# Substitutions in a nanobody against a DUF5333 domain-containing protein

The target was a DUF5333 domain-containing protein from Rhodobacterales.

Target sequence: MTIRRTTRSLALSAFVAPVLMMSATHGAAASLSENKTINDGLFAIAAADEIRKTCPSIDARMLKALGFLNSLESHARQQGYSKREIDDFVDSKADKKRLEKRAADYLAAKGAVSARPETYCTVGRAEIAANSQIGALLKAK

Starting nanobody, numbered sequentially along the chain: QLQLVESGGGLVQAGGSMRLSCAASRNVEDYIMGWHRQAPGKQRELVAKISGGRYDYADSVKGRFTISRDNTKNTVYLQMNSLKVEDTAVYYCAAQLSLLDLLYWGQGTQVTVSS

This is the structural model for those sequences.
């Protein structure tokens, strides 16, 4: 009579499987335009640059942004991308426009309105306060 | 295509002053303009940057160097005061339209600070 509860407790404890990383093994991101780490980093630079251009009370940390860009290049080389592949990607007007659009869409979703530049200051201060990847590239004046 | 031509480099005694000029082939008012330098055996480093009415300086040159520009002449300047031997380098003018754009580079001008 005391045996019935032990077997049920063991079955429940085996069910907590960690959610493994998803889609990390989805097909090779052969081109740099599909590399998540590189594009997320460049997106953060693009968003910081848009805030810098539009909000007069927020500046970019220009030296830090340059260092971060160099680290993204080093990361791409470590992943096996050639110098030529990296240079071609950096030269790509289509990839630049895509990253700028992604940055504009993100900032708009956070409440930035192009007709009201002060809204970019609010978004920029929120990114700084959150210590986000974007906020780390910014400084309030 | 944007072209940049530096001038004003040369030999100067420690404690002296020098002004570098960077002439651009077209209007650069909307560009991020900068000065970089490369000392022998060292990596190229950013010295100063100007974008709109905003300035950024490397810590090693703050209070001694001033970046400025004259948009009517498409020219950017670097005023270097209280020069030190460690300021000896080739100085390069650079321009980029945004943080994502490739840098346009000038040919460089040698600055030599003697003790």
């Amino acid at each position: 009579m005391t045996i019935r509860r032990t077997t049920r407790s063991l079955a429940l404890s085996a069910f907590v499987a960690p959610v493994l990383m998803m889609s990390a093994t989805h097909g090779a991101a052969a081109s740099l335009s599909e590399n998540k780490t590189i594009n997320d980093g460049l997106f953060a630079i693009a968003a910081a640059d848009e805030i810098r251009k539009t909000c007069p009370s927020i500046d970019a940390r220009m030296l830090k942004a340059l260092g971060f860009l160099n680290s993204l290049e080093s990361h791409a080389r470590q992943q096996g991308y050639s110098k030529r592949e990296i240079d071609d990607f950096v030269d790509s007007k289509a990839d630049k426009k895509r990253l700028e659009k992604r940055a504009a869409d993100y900032l708009a979703a956070k409440g930035a309105v192009s007709a009201r530049p002060e809204t970019y200051c609010t978004v920029g201060r929120a990114e700084i306060a959150a210590n986000s990847q974007i906020g780390a590239l910014l400084k309030a004046k | 295509q944007l072209q940049l031509v530096e001038s004003g480099g040369g030999l100067v005694q420690a404690g002296g002053s020098m002004r570098l000029s960077c002439a651009a082939s077209r209007n650069v008012e909307d560009y991020i303009m900068g000065w970089h330098r490369q000392a022998p055996g060292k990596q190229r480093e950013l010295v100063a940057k100007i974008s709109g009415g905003r300035y950024d300086y490397a810590d090693s040159v703050k209070g001694r160097f001033t970046i400025s520009r004259d948009n009517t002449k498409n020219t950017v300047y670097l005023q270097m005061n209280s020069l030190k031997v460690e300021d000896t380098a080739v100085y390069y003018c650079a321009a980029q339209l945004s943080l994502l754009d490739l840098l346009y580079w000038g040919q460089g001008t040698q600055v030599t600070v003697s003790s």

Nothing was measured; all structures and effects on binding were computed predictions.

## Step 1: D56->N

The D56->N mutant was expected to bind the target less avidly than the parent sequence, here the starting nanobody. Binder D56, in CDR2, rested against target M62. Asparagine kept its approximate size but removed its charge. The variant could not be placed reliably on the target, and a contact with uncharged methionine did not explain the loss.

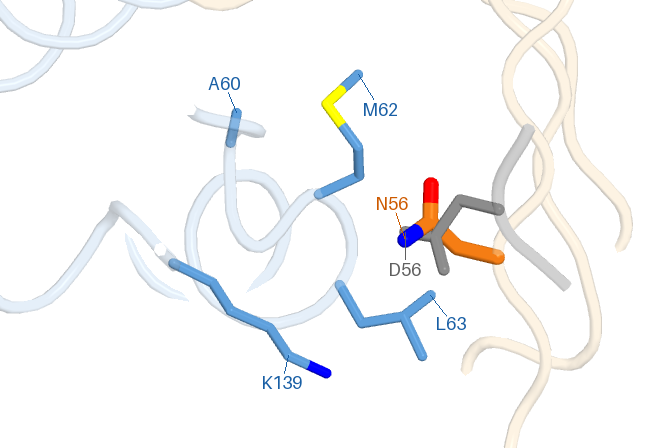
D56->N, with the old side chain in gray, the new one in orange and target A60, M62, L63 and K139 in blue. The close-ups each come from a single predicted structure, whose polar contacts are dashed; the description keeps to bonds found in a majority of the models.

## Step 2: D56->G + D101->P

By the model's reckoning, the D56->G + D101->P variant was a weaker binder than the parent sequence. Glycine removed the side chain touching target M62, while proline removed the CDR3 carboxylate that formed a salt bridge with target K96. Both residues also alter backbone flexibility. The resulting binding mode was uncertain, and the two effects could not be separated.

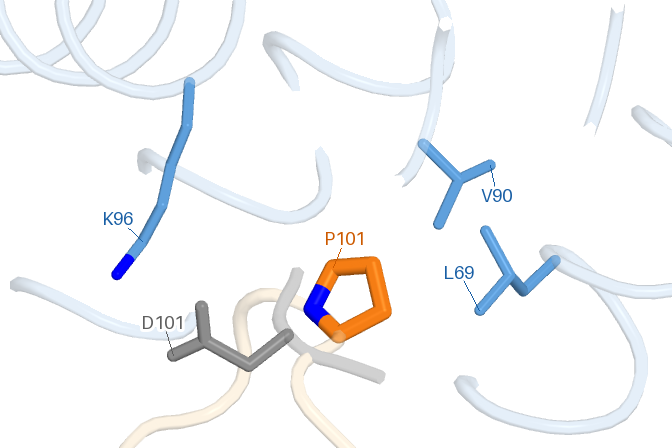
D101->P near target L69, V90 and K96, with the variant laid onto the parent's pose.

## Step 3: L100->T

According to the prediction, the L100->T variant bound the target worse than the parent sequence. Binder L100, in CDR3, lay against the helical target residues I45 and A46. Shorter and more polar, threonine probably covered this hydrophobic patch less well, although no dependable structure confirmed this.

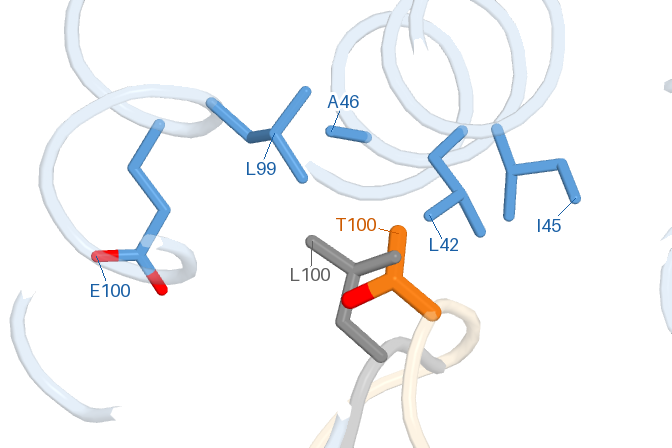
Binder L100->T beside target L42, I45, A46, L99 and E100.

## Step 4: D101->A

D101->A was evaluated for its effect on binding, and the computed call was unfavorable relative to the parent sequence. The variant's contacts were unresolved, but alanine could not maintain the salt bridge to target K96. Because binder D101 changed alone, the result suggested that this charge pair supported the interface.

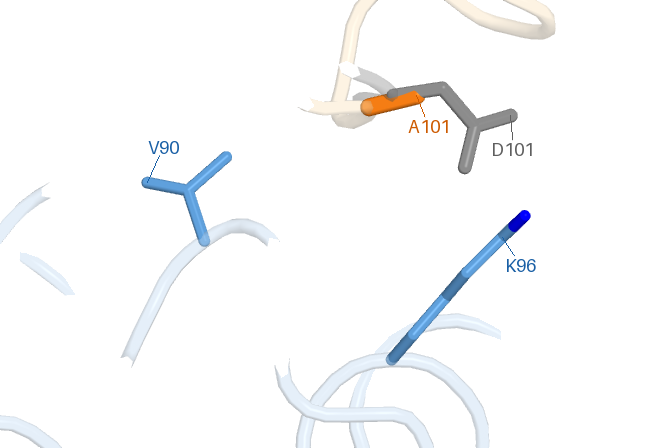
D101->A with target V90 and K96.

## Step 5: L99->F

Our model suggested that L99->F hindered recognition of the target compared with the parent sequence. Binder L99, in CDR3, sat against target I45 and D49. Phenylalanine preserved hydrophobicity, so its larger, flat ring may simply have fitted this helix poorly. Its placement remained uncertain.

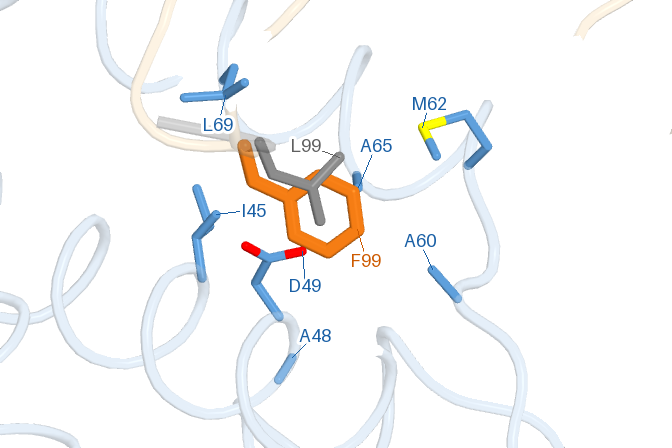
L99->F among target I45, A48, D49, A60, M62 and A65.

## Step 6: D56->N + L100->F

The D56->N + L100->F mutant was predicted to bind less avidly than the parent sequence. The substitutions altered the side chains facing target M62 and the I45/A46 patch, respectively, and no reliable complex emerged. Since D56->N was already unfavorable alone, the step showed only that phenylalanine did not rescue it. The starting nanobody remained the parent.

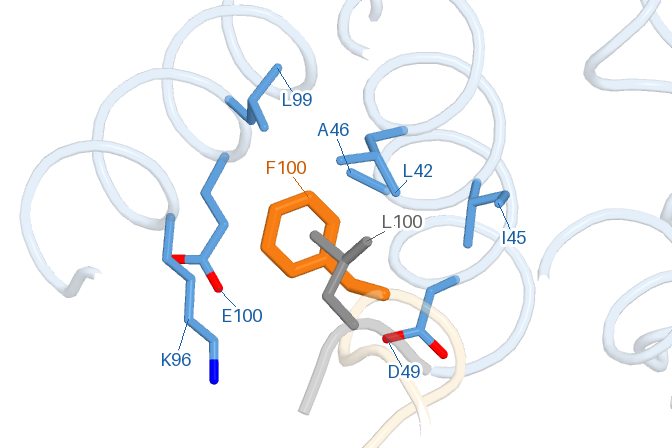
L100->F near target L42, I45, A46, D49 and K96.

## Step 7: S51->D + R54->W

By the model's reckoning, the S51->D + R54->W variant was a stronger binder than the parent sequence, and both CDR2 substitutions were carried forward. Binder S51 had formed a hydrogen bond with target R52. Aspartate now lay against that arginine and formed a salt bridge with it, although this put a negative charge close to target D59.

Binder R54 had paired with target D59 and hydrogen-bonded to the backbone of target R52 and C55. Tryptophan gave up these interactions and leaned on target K141. The nanobody shifted, and binder K49 took over the salt bridge to D59. The new charge pairs plausibly outweighed the losses, but neither substitution could be credited alone.

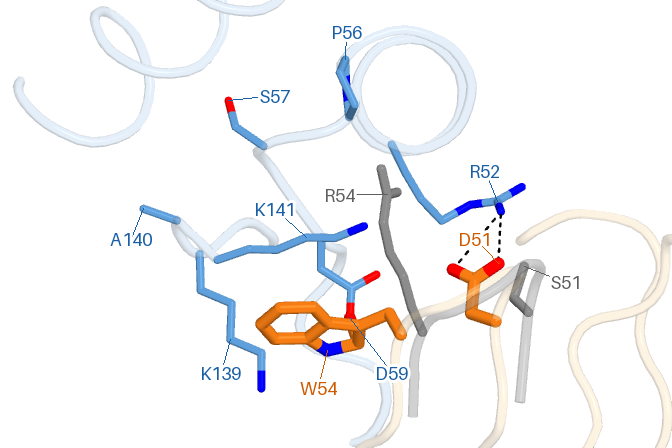
S51->D + R54->W with target R52, P56, D59, K139 and K141.

## Step 8: D56->S

According to the prediction, the D56->S variant bound the target far better than the parent sequence, which it replaced. In the shifted pose, binder D56 had formed a salt bridge with target K139; serine instead hydrogen-bonded to target D59. Elsewhere, binder framework residue W105 replaced L46 against target L63, and binder W54 lost contact with target K141.

A small, neutral hydroxyl probably suited the neighborhood of D59 better than a carboxylate, especially with binder D51 nearby. Charge removal alone was not a general explanation, because asparagine had been unfavorable in the starting background. Serine's geometry, the changed surroundings or both may have mattered.

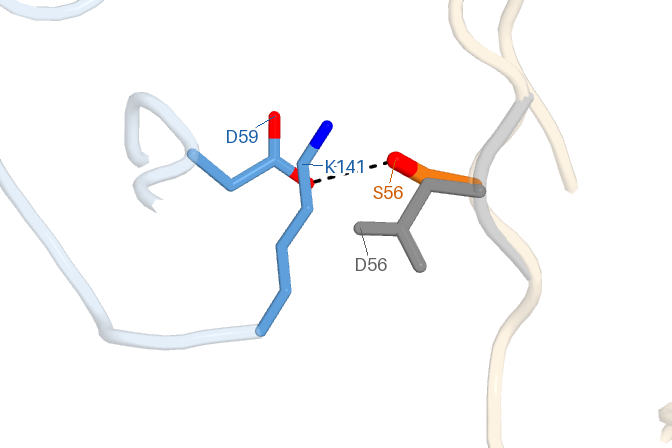
D56->S with target D59 and K141, the old binder laid onto the new pose.

## Step 9: D101->Y

The computed call on D101->Y was strongly unfavorable for binding relative to the new parent sequence. Binder D101 had retained its salt bridge to target K96, which a bulky, neutral tyrosine could not reproduce. Although the variant's orientation was unclear, the result agreed with the alanine and proline variants in suggesting a need for negative charge here.

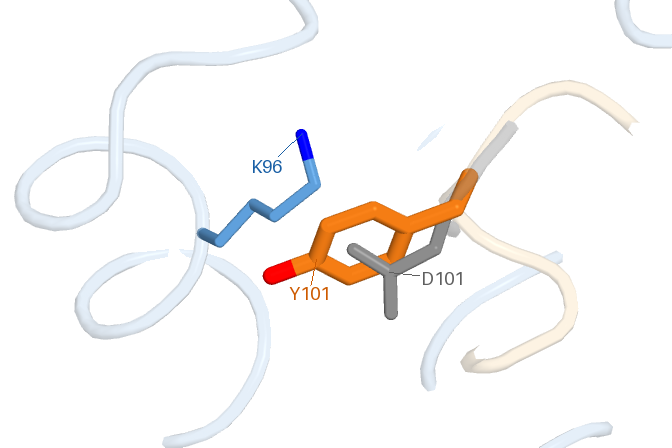
D101->Y beside target K96.

## Step 10: S98->Y

Our model suggested that S98->Y greatly hindered recognition compared with the parent sequence. Binder S98, in CDR3, only grazed target D49, R52 and K96, so lost contacts did not explain the decline. Tyrosine may have crowded the interface or distorted the loop, but there was no trustworthy structure to show either.

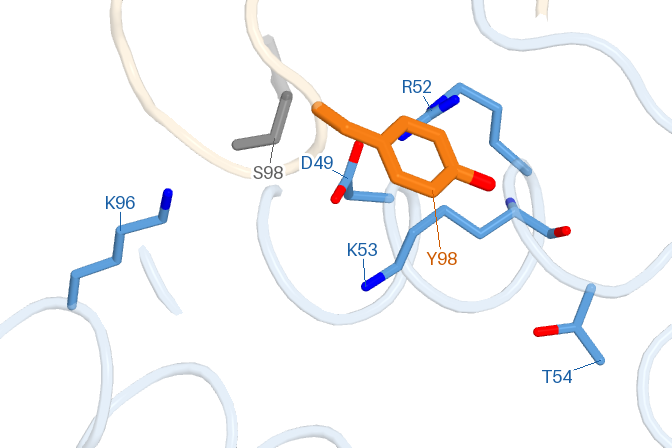
S98->Y near target D49, R52, K53, T54 and K96, with the variant laid onto the parent's pose.

## Step 11: D51->T + S98->A

The D51->T + S98->A mutant was expected to bind far less avidly than the parent sequence. Threonine removed the charge paired with target R52, and alanine removed the hydroxyl of the lightly engaged binder S98. Loss of the salt bridge was a plausible cause, but the substitutions were not separated and the new contacts were undetermined.

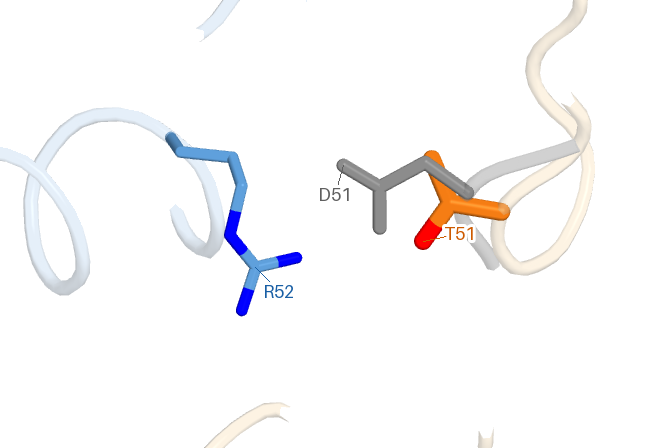
D51->T beside target R52, with the variant laid onto the parent's pose.

## Step 12: L99->W

By the model's reckoning, the L99->W variant was a much weaker binder than the parent sequence. In that parent, binder L99 nestled among target A48, D49, A60 and M62, and its backbone hydrogen-bonded to D49. Tryptophan could not be positioned with confidence. Like phenylalanine earlier, it was probably too bulky for a site that accommodated leucine.

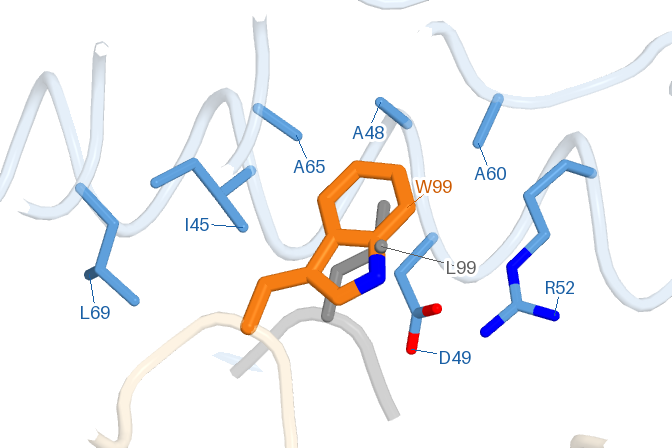
L99->W among target I45, A48, D49, R52, A60 and A65.

## Step 13: D51->E + L99->F

According to the prediction, the D51->E + L99->F variant bound far worse than the parent sequence. Glutamate kept the charge facing target R52 but lengthened the side chain, while phenylalanine enlarged the residue beside target A48 and A60. No clear binding mode resulted. L99->F had been unfavorable alone in the starting background, so tolerance for glutamate remained unknown.

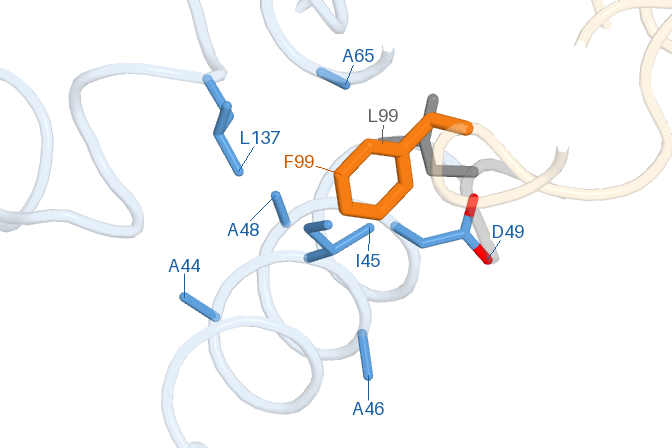
L99->F near target I45, A46, A48, D49 and A65, with the variant laid onto the parent's pose.

## Step 14: W54->K

W54->K was evaluated against the parent sequence, and its predicted effect on binding was favorable, so it was kept. Binder W54 had rested on target P56. Lysine preserved that contact and added hydrogen bonds to the backbone of target R52, C55 and I58. Its flexible chain and terminal amine probably suited these carbonyls better than a rigid indole, echoing the original arginine.

Binder Y55 also gained a backbone hydrogen bond to target K141. Binder K49 now touched target D59 without a salt bridge, and binder D51 no longer sat close to that acid, possibly easing repulsion.

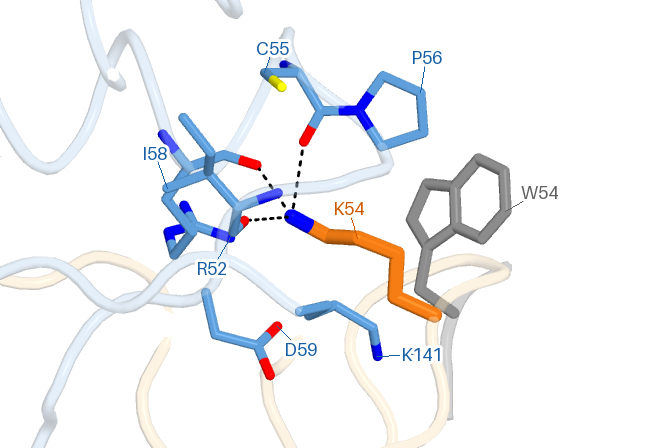
W54->K with target R52, C55, P56, I58, D59 and K141.

## Step 15: I32->D

Our model suggested that I32->D severely hindered recognition compared with the parent sequence. Binder I32, in CDR1, lay against target R52 and M62. Aspartate might have paired with the arginine, but it removed nonpolar surface and added a charge where binder D51 already supplied one. Lost hydrophobic contact was a likely cause, though the variant's geometry was unresolved.

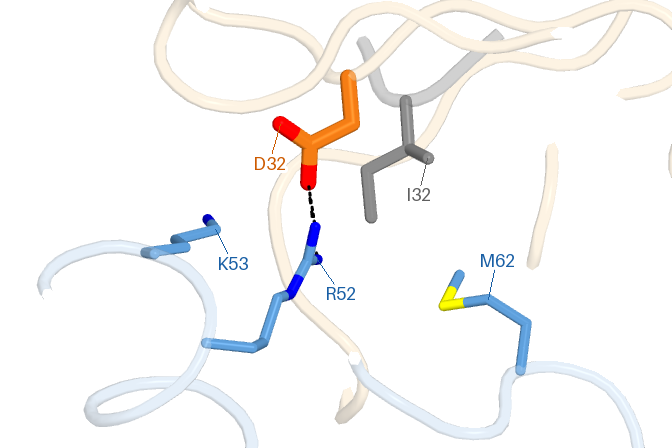
I32->D near target R52, K53 and M62.

## Final design and interface preferences

The best design came from step 14. It differed from the start by S51->D + R54->K + D56->S and was predicted to bind far better, with a confidently modelled interface.

Final sequence: QLQLVESGGGLVQAGGSMRLSCAASRNVEDYIMGWHRQAPGKQRELVAKIDGGKYSYADSVKGRFTISRDNTKNTVYLQMNSLKVEDTAVYYCAAQLSLLDLLYWGQGTQVTVSS

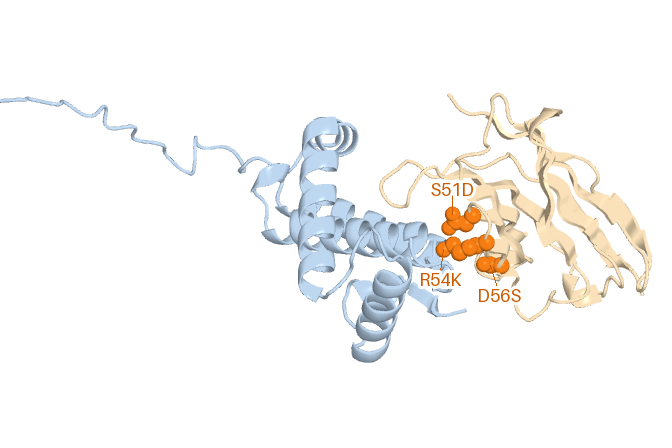
The final complex, with the target in pale blue, the binder in pale orange and the side chains that differ from the start as orange spheres.

The predictions favored aliphatic binder side chains on the target helices: I32 against target R52 and M62, L99 among target A48, D49, A60, M62 and A65, and L100 against target I45, A46 and K96. Binder framework residues H36 and W105 covered target L63 but were not varied.

Around these contacts, the predictions favored aspartates at binder positions 51 and 101, paired with target R52 and K96, respectively. They also favored a flexible hydrogen-bond donor, lysine, at position 54 for the target backbone around C55, and a small hydroxyl, serine, at position 56 for target D59 and K141. They argued against aromatic bulk at binder positions 98 and 99, short polar or charged replacements at 32 and 100, and removal of either paired aspartate, with the clearer evidence at 101.